# Reading an antibody interface with a LuxR-type domain, swap by swap

Target sequence: MLFAQSTIFGANGCGAETMERPPIEEIPNLSTRERECILWTARGKSSWEMGKILNISENTVNFHMKNVMRKLGAGSRTVAAIKAVSFGILELEEVVTATELSSGDD

Starting antibody Fv: VH: QVQLQQSGPELEKPGASVKISCKASGYNFIYASYNWVKQSHGKSLEWIGLIDAQNGDTSYNQKFRGKATLTVDKSSSTAYMDLLSLTSEDSAVYFCARSLIPSDHFRYWGSGTPVTVSS VL: DIELTQSPAIMSASPGEKVTMTCSASSSVFLIHWYQQKSGTSPKRWIYDTSNLSSGVPGRFSGSGSGNSYSLTISSVEAEDDATYYCQQTHLNIVTFGSGTKVEIK

Co-folded model of the target and the binder:
């Protein structure tokens, strides 16, 4: 986590005084499957694990993740997850465990 | 900070219908699924169904098809459940609960709406 | 649909005792979630994704399991643990709750 306050919340500092999350109409429209895949990716699940959770093939998961990365303008799954939180599509508390939040110095 | 405010208690006659509301605040309404759960007095939890607020897609417990109808109003950040053709077996507390996606756990719960169907 | 059978239905324990309750699924599932409900209140998410404690849940609670068999353990019960505990699965976007385990602290 980059910011004691800055990454989750500091994505809000991108653009000086506008700072907050963009309006909903400006956020990329992710399909339900894309939201599912990015949430489980942010939680650290592999494409195989997501396939088991969502009852779809690993290749289908990879397809959805490519679309998510393209829609969010992300070069990696990690950046896509960070952007999804920054846009308010995902909430930090739904991504990280209480242990990870409290012990964040591993 | 995240709250689900449910409408108040309902008292109805057999054969009537009722519409229960669940107003969400403190977060982005459309990136979530709203689940409805029935709990009869002294009994366990029964899942009724869910609605994805982004696209309106629903999934229902087969037992409640034809009994419950789920809708959302994005402009008011409110999820609704209509219960049709009420009988005494519909008397229960009805909870709304939020998950980020349909395949997820329920982190936030409303306080419940009691529905009483008296003969 | 997947049925979840919880056992025991009711148990009593004295402060300091270890208690374990189980949740058995009629078909294999990948994750189980647990909720605590005290009389007259809404359920609270207690353990999610099988083993993650919700924020504020005491460390004496743990969850484990895989496939068809899952458990919630309280290593040393306290009076505030008096509640009903429900397991939940969400496979194929169909949600099922177990029938519950009522824990009474004597």
């Amino acid at each position: 986590m980059l910011f004691a306050q800055s990454t989750i919340f500091g994505a809000n500092g991108c653009g000086a005084e506008t700072m907050e999350r963009p309006p909903i109409e400006e956020i990329p429209n992710l399909s339900t499957r894309e939201r599912e895949c990015i949430l489980w990716t942010a939680r650290g699940k592999s494409s195989w694990e997501m396939g088991k959770i969502l009852n779809i093939s690993e290749n289908t998961v990879n397809f959805h993740m490519k679309n998510v990365m393209r829609k969010l303008g992300a070069g990696s799954r990690t950046v896509a997850a960070i952007k999804a939180v920054s846009f308010g599509i995902l909430e930090l508390e739904e991504v990280v465990t209480a242990t990870e939040l409290s012990s964040g110095d591993d | 900070q995240v709250q689900l405010q449910q409408s108040g208690p309902e008292l109805e006659k057999p054969g009537a219908s009722v519409k229960i509301s669940c107003k969400a605040s403190g977060y982005n309404f459309i990136y979530a699924s709203y689940n409805w759960v029935k709990q009869s007095h002294g009994k366990s939890l029964e899942w009724i169904g869910l609605i994805d607020a982004q696209n309106g897609d629903t999934s229902y417990n087969q037992k409640f098809r034809g009994k419950a109808t789920l809708t959302v109003d994005k402009s008011s950040s409110t999820a609704y459940m209509d219960l049709l053709s009420l009988t005494s077996e519909d008397s229960a507390v009805y909870f709304c609960a939020r998950s980020l996606i349909p395949s997820d756990h329920f982190r936030y719960w409303g306080s419940g709406t009691p529905v009483t169907v008296s003969s | 649909d997947i049925e979840l059978t919880q056992s025991p239905a009711i148990m009593s324990a004295s402060p300091g005792e270890k208690v374990t309750m189980t949740c058995s699924a009629s078909s294999s599932v990948f994750l189980i979630h647990w909720y605590q409900q005290k009389s007259g209140t809404s359920p609270k998410r207690w353990i999610y994704d099988t083993s993650n404690l919700s924020s504020g849940v005491p460390g004496r609670f743990s969850g484990s399991g895989s496939g068809n068999s899952y458990s919630l353990t309280i290593s040393s019960v306290e009076a505030e643990d008096d509640a009903t505990y429900y397991c939940q699965q969400t496979h194929l976007n169909i949600v099922t709750f177990g029938s519950g385990t009522k824990v009474e602290i004597k």

The target is an HTH luxR-type domain-containing protein from an unclassified Mesorhizobium, and the sequence may represent just one domain of it. Every structure and binding effect described here is inferred by computation, and none has been measured.

The site centres on a helical stretch bearing Thr32, Arg35, Glu36, Leu39, Trp40 and Arg43, which faces the antibody's CDR-H3. CDR-H2 meets the start of that stretch and the loop residues Asn29 and Leu30. The light chain reaches Trp40, the helical residues Glu49, Lys52 and Ile53, and the loop residue Asn55. An acidic patch of Glu91, Glu93 and Glu94 lies beside the base of CDR-H3.

Antibody residues carry H: for the heavy chain or L: for the light chain, and residues without a prefix belong to the target. Numbering runs sequentially along each chain. Each step makes one swap in the current lead, the best design so far, and is judged against it.

## 1. H:Q54E

Does H:Q54E compromise recognition of the target?

Result: Yes, predicted recognition is compromised. In CDR-H2, H:Gln54 hydrogen-bonds to Asn29 and to the backbone of Leu30. Glutamate gives up these bonds and forms a salt bridge with Arg35 instead. An amide can donate hydrogen bonds, which a charged carboxylate cannot, and Arg35 already has a partner in H:Asp52, so the new bridge probably fails to repay the loss. The starting design remains the current lead.

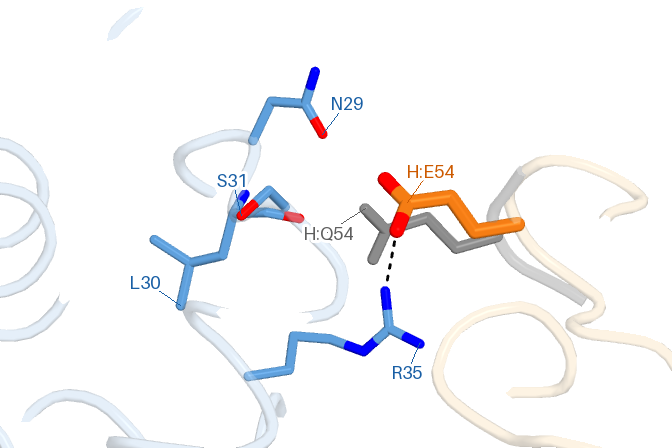
H:Q54E near Asn29, Leu30, Ser31 and Arg35, with the old side chain in gray, the new one in orange and target residues in blue. The close-ups each come from a single predicted structure, whose polar contacts are dashed; a bond that most other predictions lack is treated as absent in the text.

## 2. H:N55D

Does H:N55D leave binding intact?

Result: Yes, and it improves predicted binding. This CDR-H2 position hydrogen-bonds to Thr32 as either asparagine or aspartate, and H:Leu100 now also rests against Leu90. A carboxylate may be the stronger acceptor for the threonine hydroxyl. Unlike the previous amide-to-acid swap, this one keeps the existing bond, and it is carried forward.

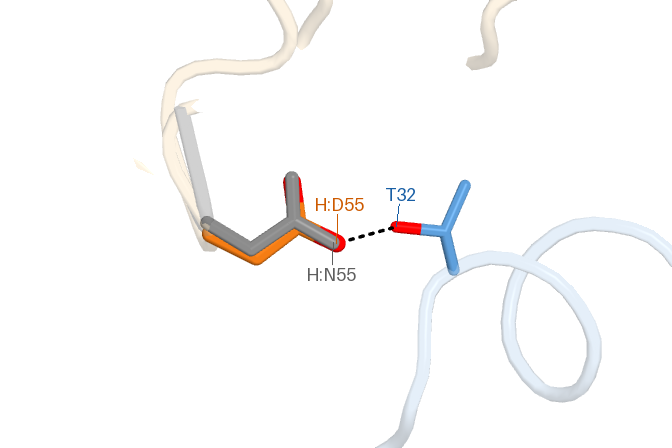
H:N55D beside the target's Thr32.

## 3. H:A32T

Is binding lost with H:A32T?

Result: Yes, predicted binding declines. H:Ala32 in CDR-H1 only grazes Arg35, and threonine does no more. The contacts do not explain the decline, though a larger, branched side chain might sit awkwardly in the loop. Alanine stays.

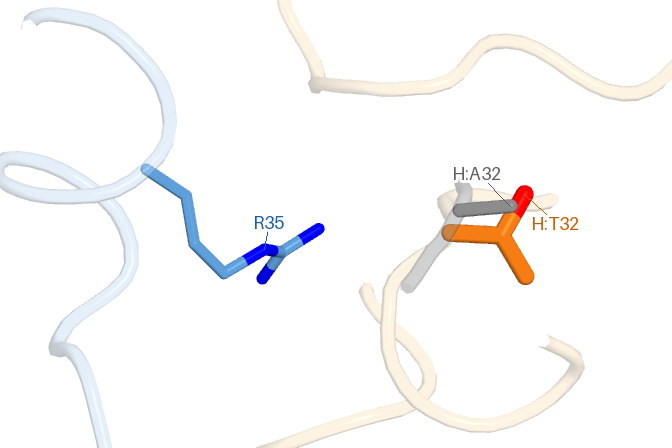
H:A32T beside the target's Arg35.

## 4. H:R98N

Does H:R98N compromise recognition of the target?

Result: Yes, predicted recognition is severely compromised. H:Arg98, at the base of CDR-H3, forms a salt bridge with Glu91. With asparagine there, the complex cannot be placed reliably, so there are no new contacts to read. A short, neutral amide presumably lacks both the reach and the charge to engage the acidic patch. The current lead is unchanged.

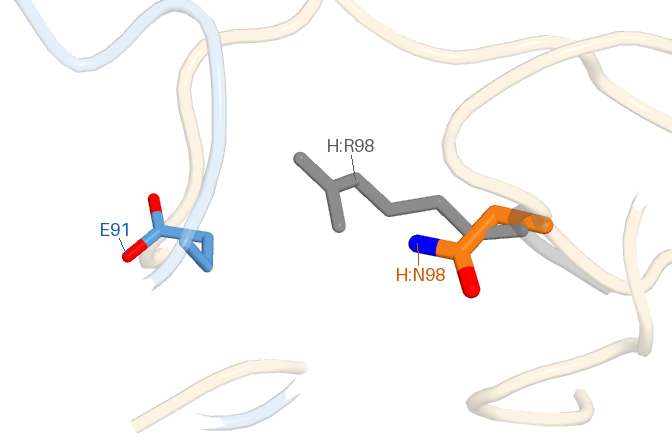
H:R98N shown with the target's Glu91.

## 5. H:R98I

Does H:R98I leave binding intact?

Result: No, it sharply impairs predicted binding. The arginine that pairs with Glu91 is again removed, and again no trustworthy arrangement of the complex emerges. A polar and a hydrophobic replacement fare alike, which suggests that the long, positive side chain is what matters, although arginine may also support the loop's shape. H:Arg98 is retained.

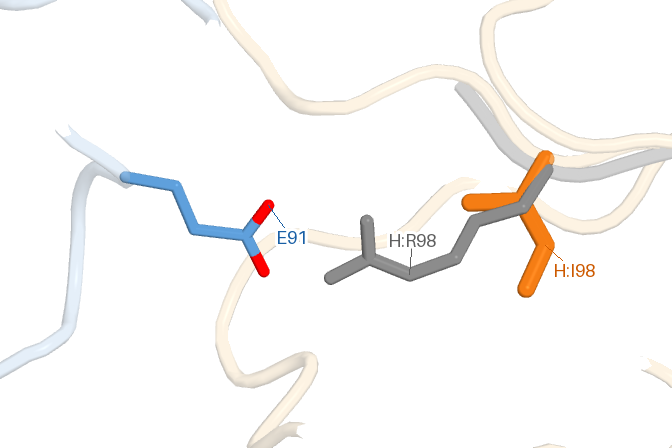
H:R98I laid onto the earlier design's pose, with the target's Glu91.

## 6. L:H91N

Is binding lost with L:H91N?

Result: No, predicted binding is roughly preserved. L:His91 in CDR-L3 lies against the target's Asn55, whereas asparagine merely brushes Ile53. Elsewhere, H:Ile30 loses touch with Ile24, H:Tyr31 with Ile27, and H:His105 drops a hydrogen bond to Arg43. These contacts appear dispensable, but the swap offers no advantage and is not kept.

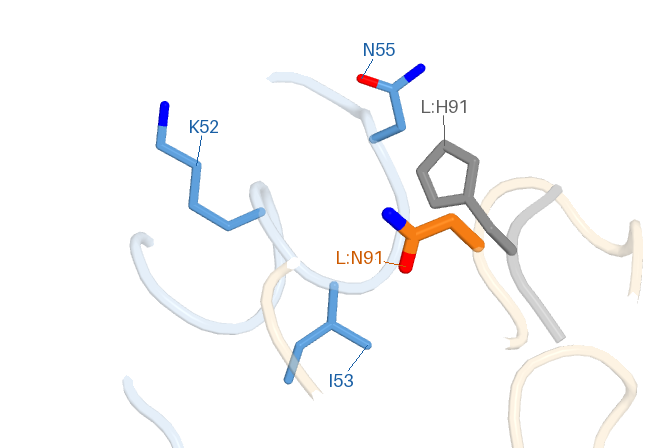
L:H91N near the target's Lys52, Ile53 and Asn55.

## 7. H:D104S

Does H:D104S compromise recognition of the target?

Result: Yes, predicted recognition suffers greatly. H:Asp104 in CDR-H3 forms a salt bridge with Arg43 while sitting close to the like-charged Glu94. Serine removes both the attraction and the repulsion, and makes only slight contact with Leu39.

The light chain gains salt bridges, from L:Arg45 to Glu94 and from L:Asp49 to Arg43, while L:His91 leaves Asn55. The pairing of H:Asp104 with Arg43 seems to be worth more than these substitutes and the relief of repulsion together. Aspartate stays.

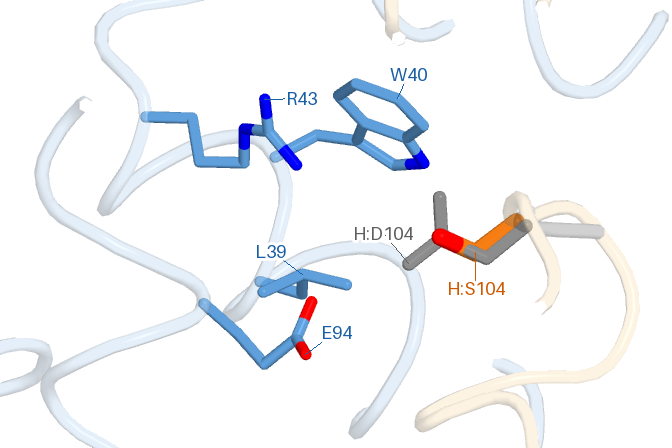
H:D104S among the target's Leu39, Trp40, Arg43 and Glu94.

## 8. L:T90V

Does L:T90V leave binding intact?

Result: Yes, and predicted binding improves. Neither threonine nor valine at this CDR-L3 position makes lasting contact with the target. Its neighbours change, however: L:His91 and the backbone of L:Leu92 gain hydrogen bonds to Asn55, and the backbone of H:Ser103 gains one to Glu36. Lost are the contact of H:Ile30 with Ile24 and the hydrogen bonds from H:Gln54 to Asn29 and from H:His105 to Arg43.

Valine has nearly the shape of threonine, with a methyl in place of the hydroxyl. The benefit is probably indirect, arising from how the loops settle. The swap joins H:N55D in the current lead.

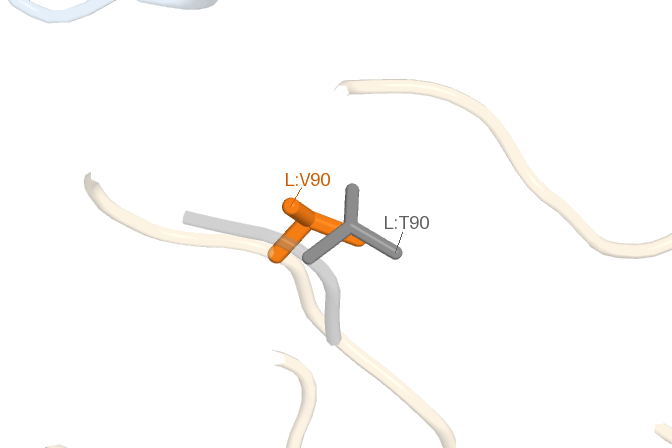
L:T90V, with no target residue close enough to be drawn.

## 9. H:I101V

Is binding lost with H:I101V?

Result: No, binding is predicted to gain. H:Ile101 in CDR-H3 nestles against Arg35, Glu36, Leu39 and Trp40. Valine, one carbon smaller, keeps these contacts except for Trp40. H:Arg98 gains a salt bridge with Glu94, while H:Gln54 loses a hydrogen bond to Arg35 and H:Leu100 draws away from Glu91.

The smaller branched side chain may let the loop seat more comfortably on the helix, so touching more residues need not mean fitting better. This swap is carried forward.

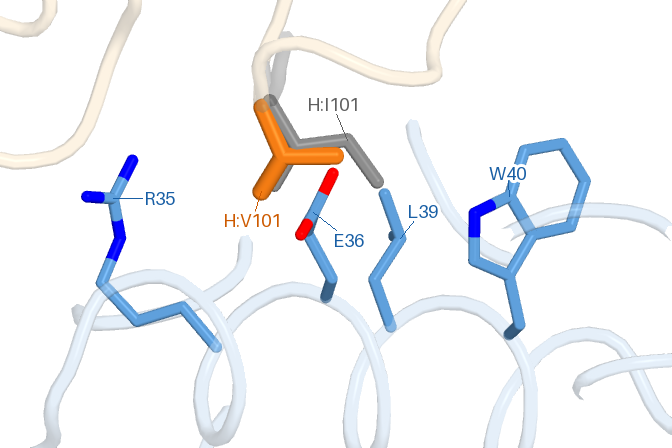
H:I101V against the target's Arg35, Glu36, Leu39 and Trp40.

## 10. L:L31V

Does L:L31V compromise recognition of the target?

Result: Yes, modelled recognition is weaker. L:Leu31 in CDR-L1 reaches the hydrophobic side chains of Trp40 and Ile53, and valine holds on to neither. H:Tyr27 also loses contact with Glu91, and L:Tyr48 loses its hydrogen bond to the backbone of Ala98. Here the trimmed side chain seems too short to cover its patch, so leucine stays.

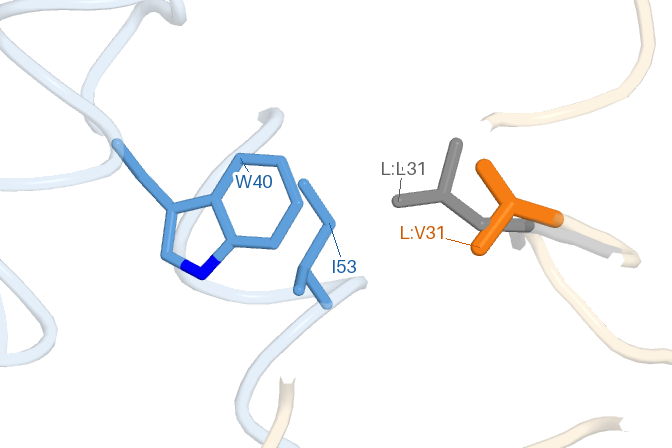
L:L31V facing the target's Trp40 and Ile53.

## 11. H:D52E

Does H:D52E leave binding intact?

Result: Yes, predicted binding is essentially untouched. The longer acid keeps this CDR-H2 position's salt bridge with Arg35 and also leans on Thr32. H:Gln54 regains its hydrogen bond to Asn29, but H:Asp55 loses its bond to Thr32. The exchanges appear to cancel, and the charge seems to matter more than the length. The current lead keeps aspartate.

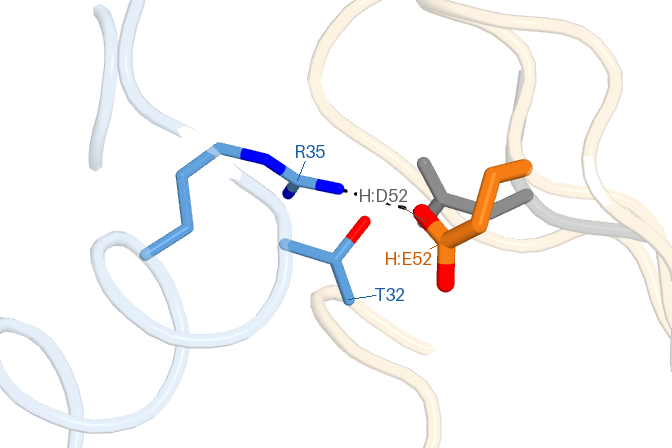
H:D52E near the target's Thr32 and Arg35.

## 12. L:S54G

Is binding lost with L:S54G?

Result: No, computed binding is about the same. L:Ser54 in CDR-L2 only skims Ala98, as does glycine, and H:Asp104 picks up a contact with Trp40. The serine side chain apparently contributes little at this edge of the site. The swap is not adopted.

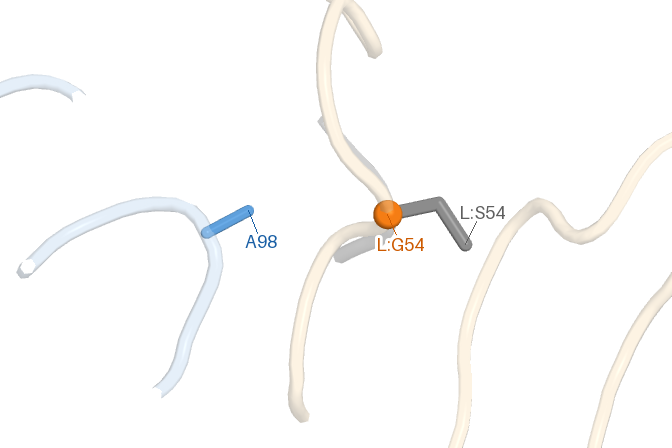
L:S54G near the target's Ala98.

## 13. H:D104H

Does H:D104H compromise recognition of the target?

Result: Yes, predicted recognition is compromised. Histidine gives up the salt bridge with Arg43 and lays its ring against Leu39, Trp40 and Glu94. H:Gln54 bonds to Asn29 again, H:Leu100 meets Glu91 and H:Arg107 gains packing against Glu94, but H:Arg98 loses its bridge to Glu94.

The setback is smaller than with serine, perhaps because the ring's packing partly makes up for the missing charge. Aspartate still stays.

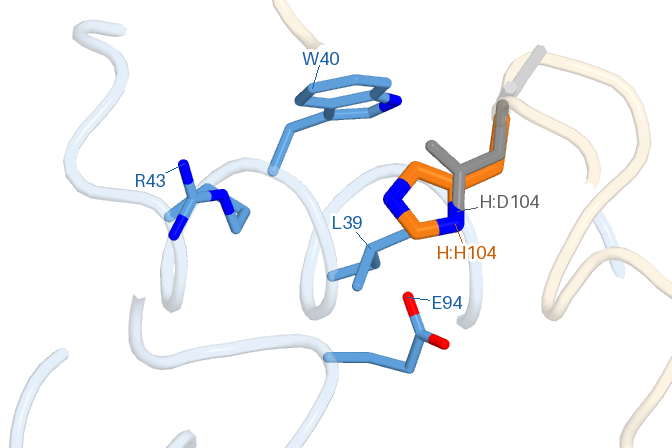
H:D104H among the target's Leu39, Trp40, Arg43 and Glu94.

## 14. H:D104L

Does H:D104L leave binding intact?

Result: No, it badly impairs predicted binding. The bridge to Arg43 is removed, and the modelled complex is too uncertain to show what leucine touches. Bulk alone evidently does not compensate, and a purely hydrophobic group may be ill suited to a spot flanked by Arg43 and Glu94. Serine, histidine and leucine all lack the negative charge, the likeliest shared cause of their decline. The current lead stands.

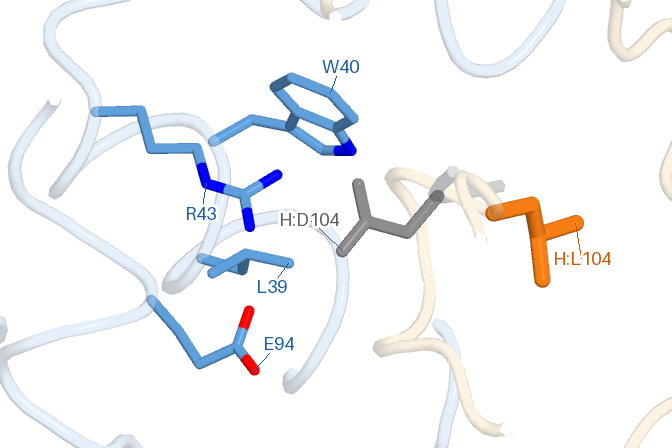
H:D104L laid onto the earlier design's pose, with the target's Leu39, Trp40, Arg43 and Glu94.

## 15. L:S55M

Is binding lost with L:S55M?

Result: No, predicted binding is largely preserved. L:Ser55 in CDR-L2 has only a glancing contact with Ala98, and methionine finds no stable partner. The H:Arg98 bridge to Glu94 and the L:Tyr48 bond to the Ala98 backbone both disappear, suggesting that neither is decisive. Serine is kept.

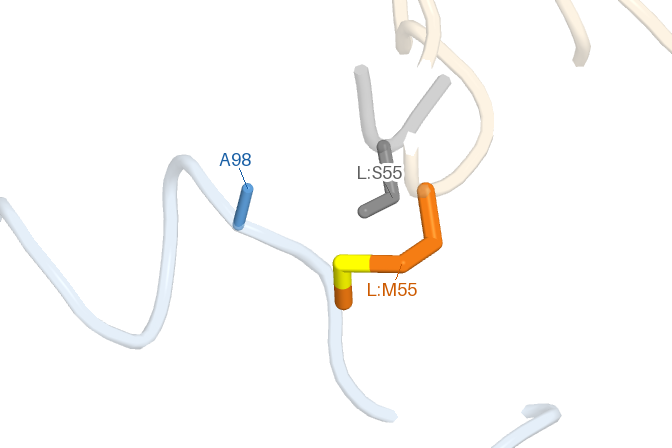
L:S55M near the target's Ala98.

## What this target wants

The best design combines H:N55D, L:T90V and H:I101V. It ranks far above the start, with a confidently predicted interface.

Its sequence: VH: QVQLQQSGPELEKPGASVKISCKASGYNFIYASYNWVKQSHGKSLEWIGLIDAQDGDTSYNQKFRGKATLTVDKSSSTAYMDLLSLTSEDSAVYFCARSLVPSDHFRYWGSGTPVTVSS VL: DIELTQSPAIMSASPGEKVTMTCSASSSVFLIHWYQQKSGTSPKRWIYDTSNLSSGVPGRFSGSGSGNSYSLTISSVEAEDDATYYCQQVHLNIVTFGSGTKVEIK

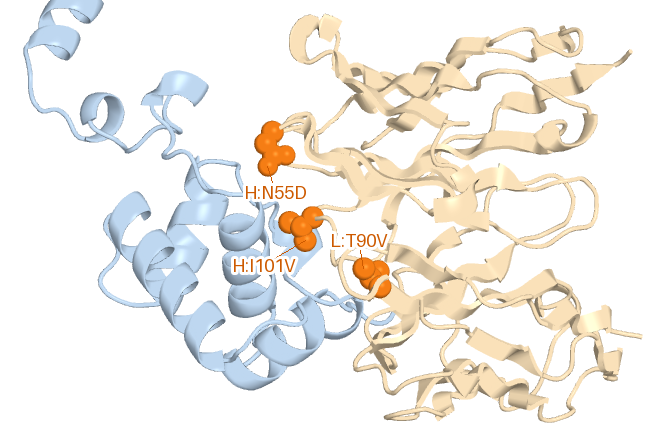
The whole final complex, with the target in pale blue, the binder in pale orange and the side chains that differ from the start as orange spheres.

The predictions favor complementary charges in CDR-H3 above all: arginine at H:98 facing the acidic patch around Glu91 and Glu94, and aspartate at H:104 paired with Arg43. Between them, a compact valine at H:101 is preferred against Arg35, Glu36 and Leu39. H:Leu100, H:Pro102, H:Ser103 and H:Arg107 also engage the target, but no step tests them.

In CDR-H2, the predictions favor an acid of either length at H:52 for Arg35, glutamine at H:54 for the Leu30 backbone, and aspartate at H:55 for Thr32. In the light chain, they favor a leucine at L:31 long enough to reach Trp40 and Ile53, and valine at L:90, which probably acts through its neighbours. L:54, L:55 and L:91 tolerate the swaps tried without benefiting.

The changes to avoid, by these predictions, are removing the charge at H:98 or H:104, making H:54 acidic, shortening L:31 and enlarging H:Ala32 to threonine.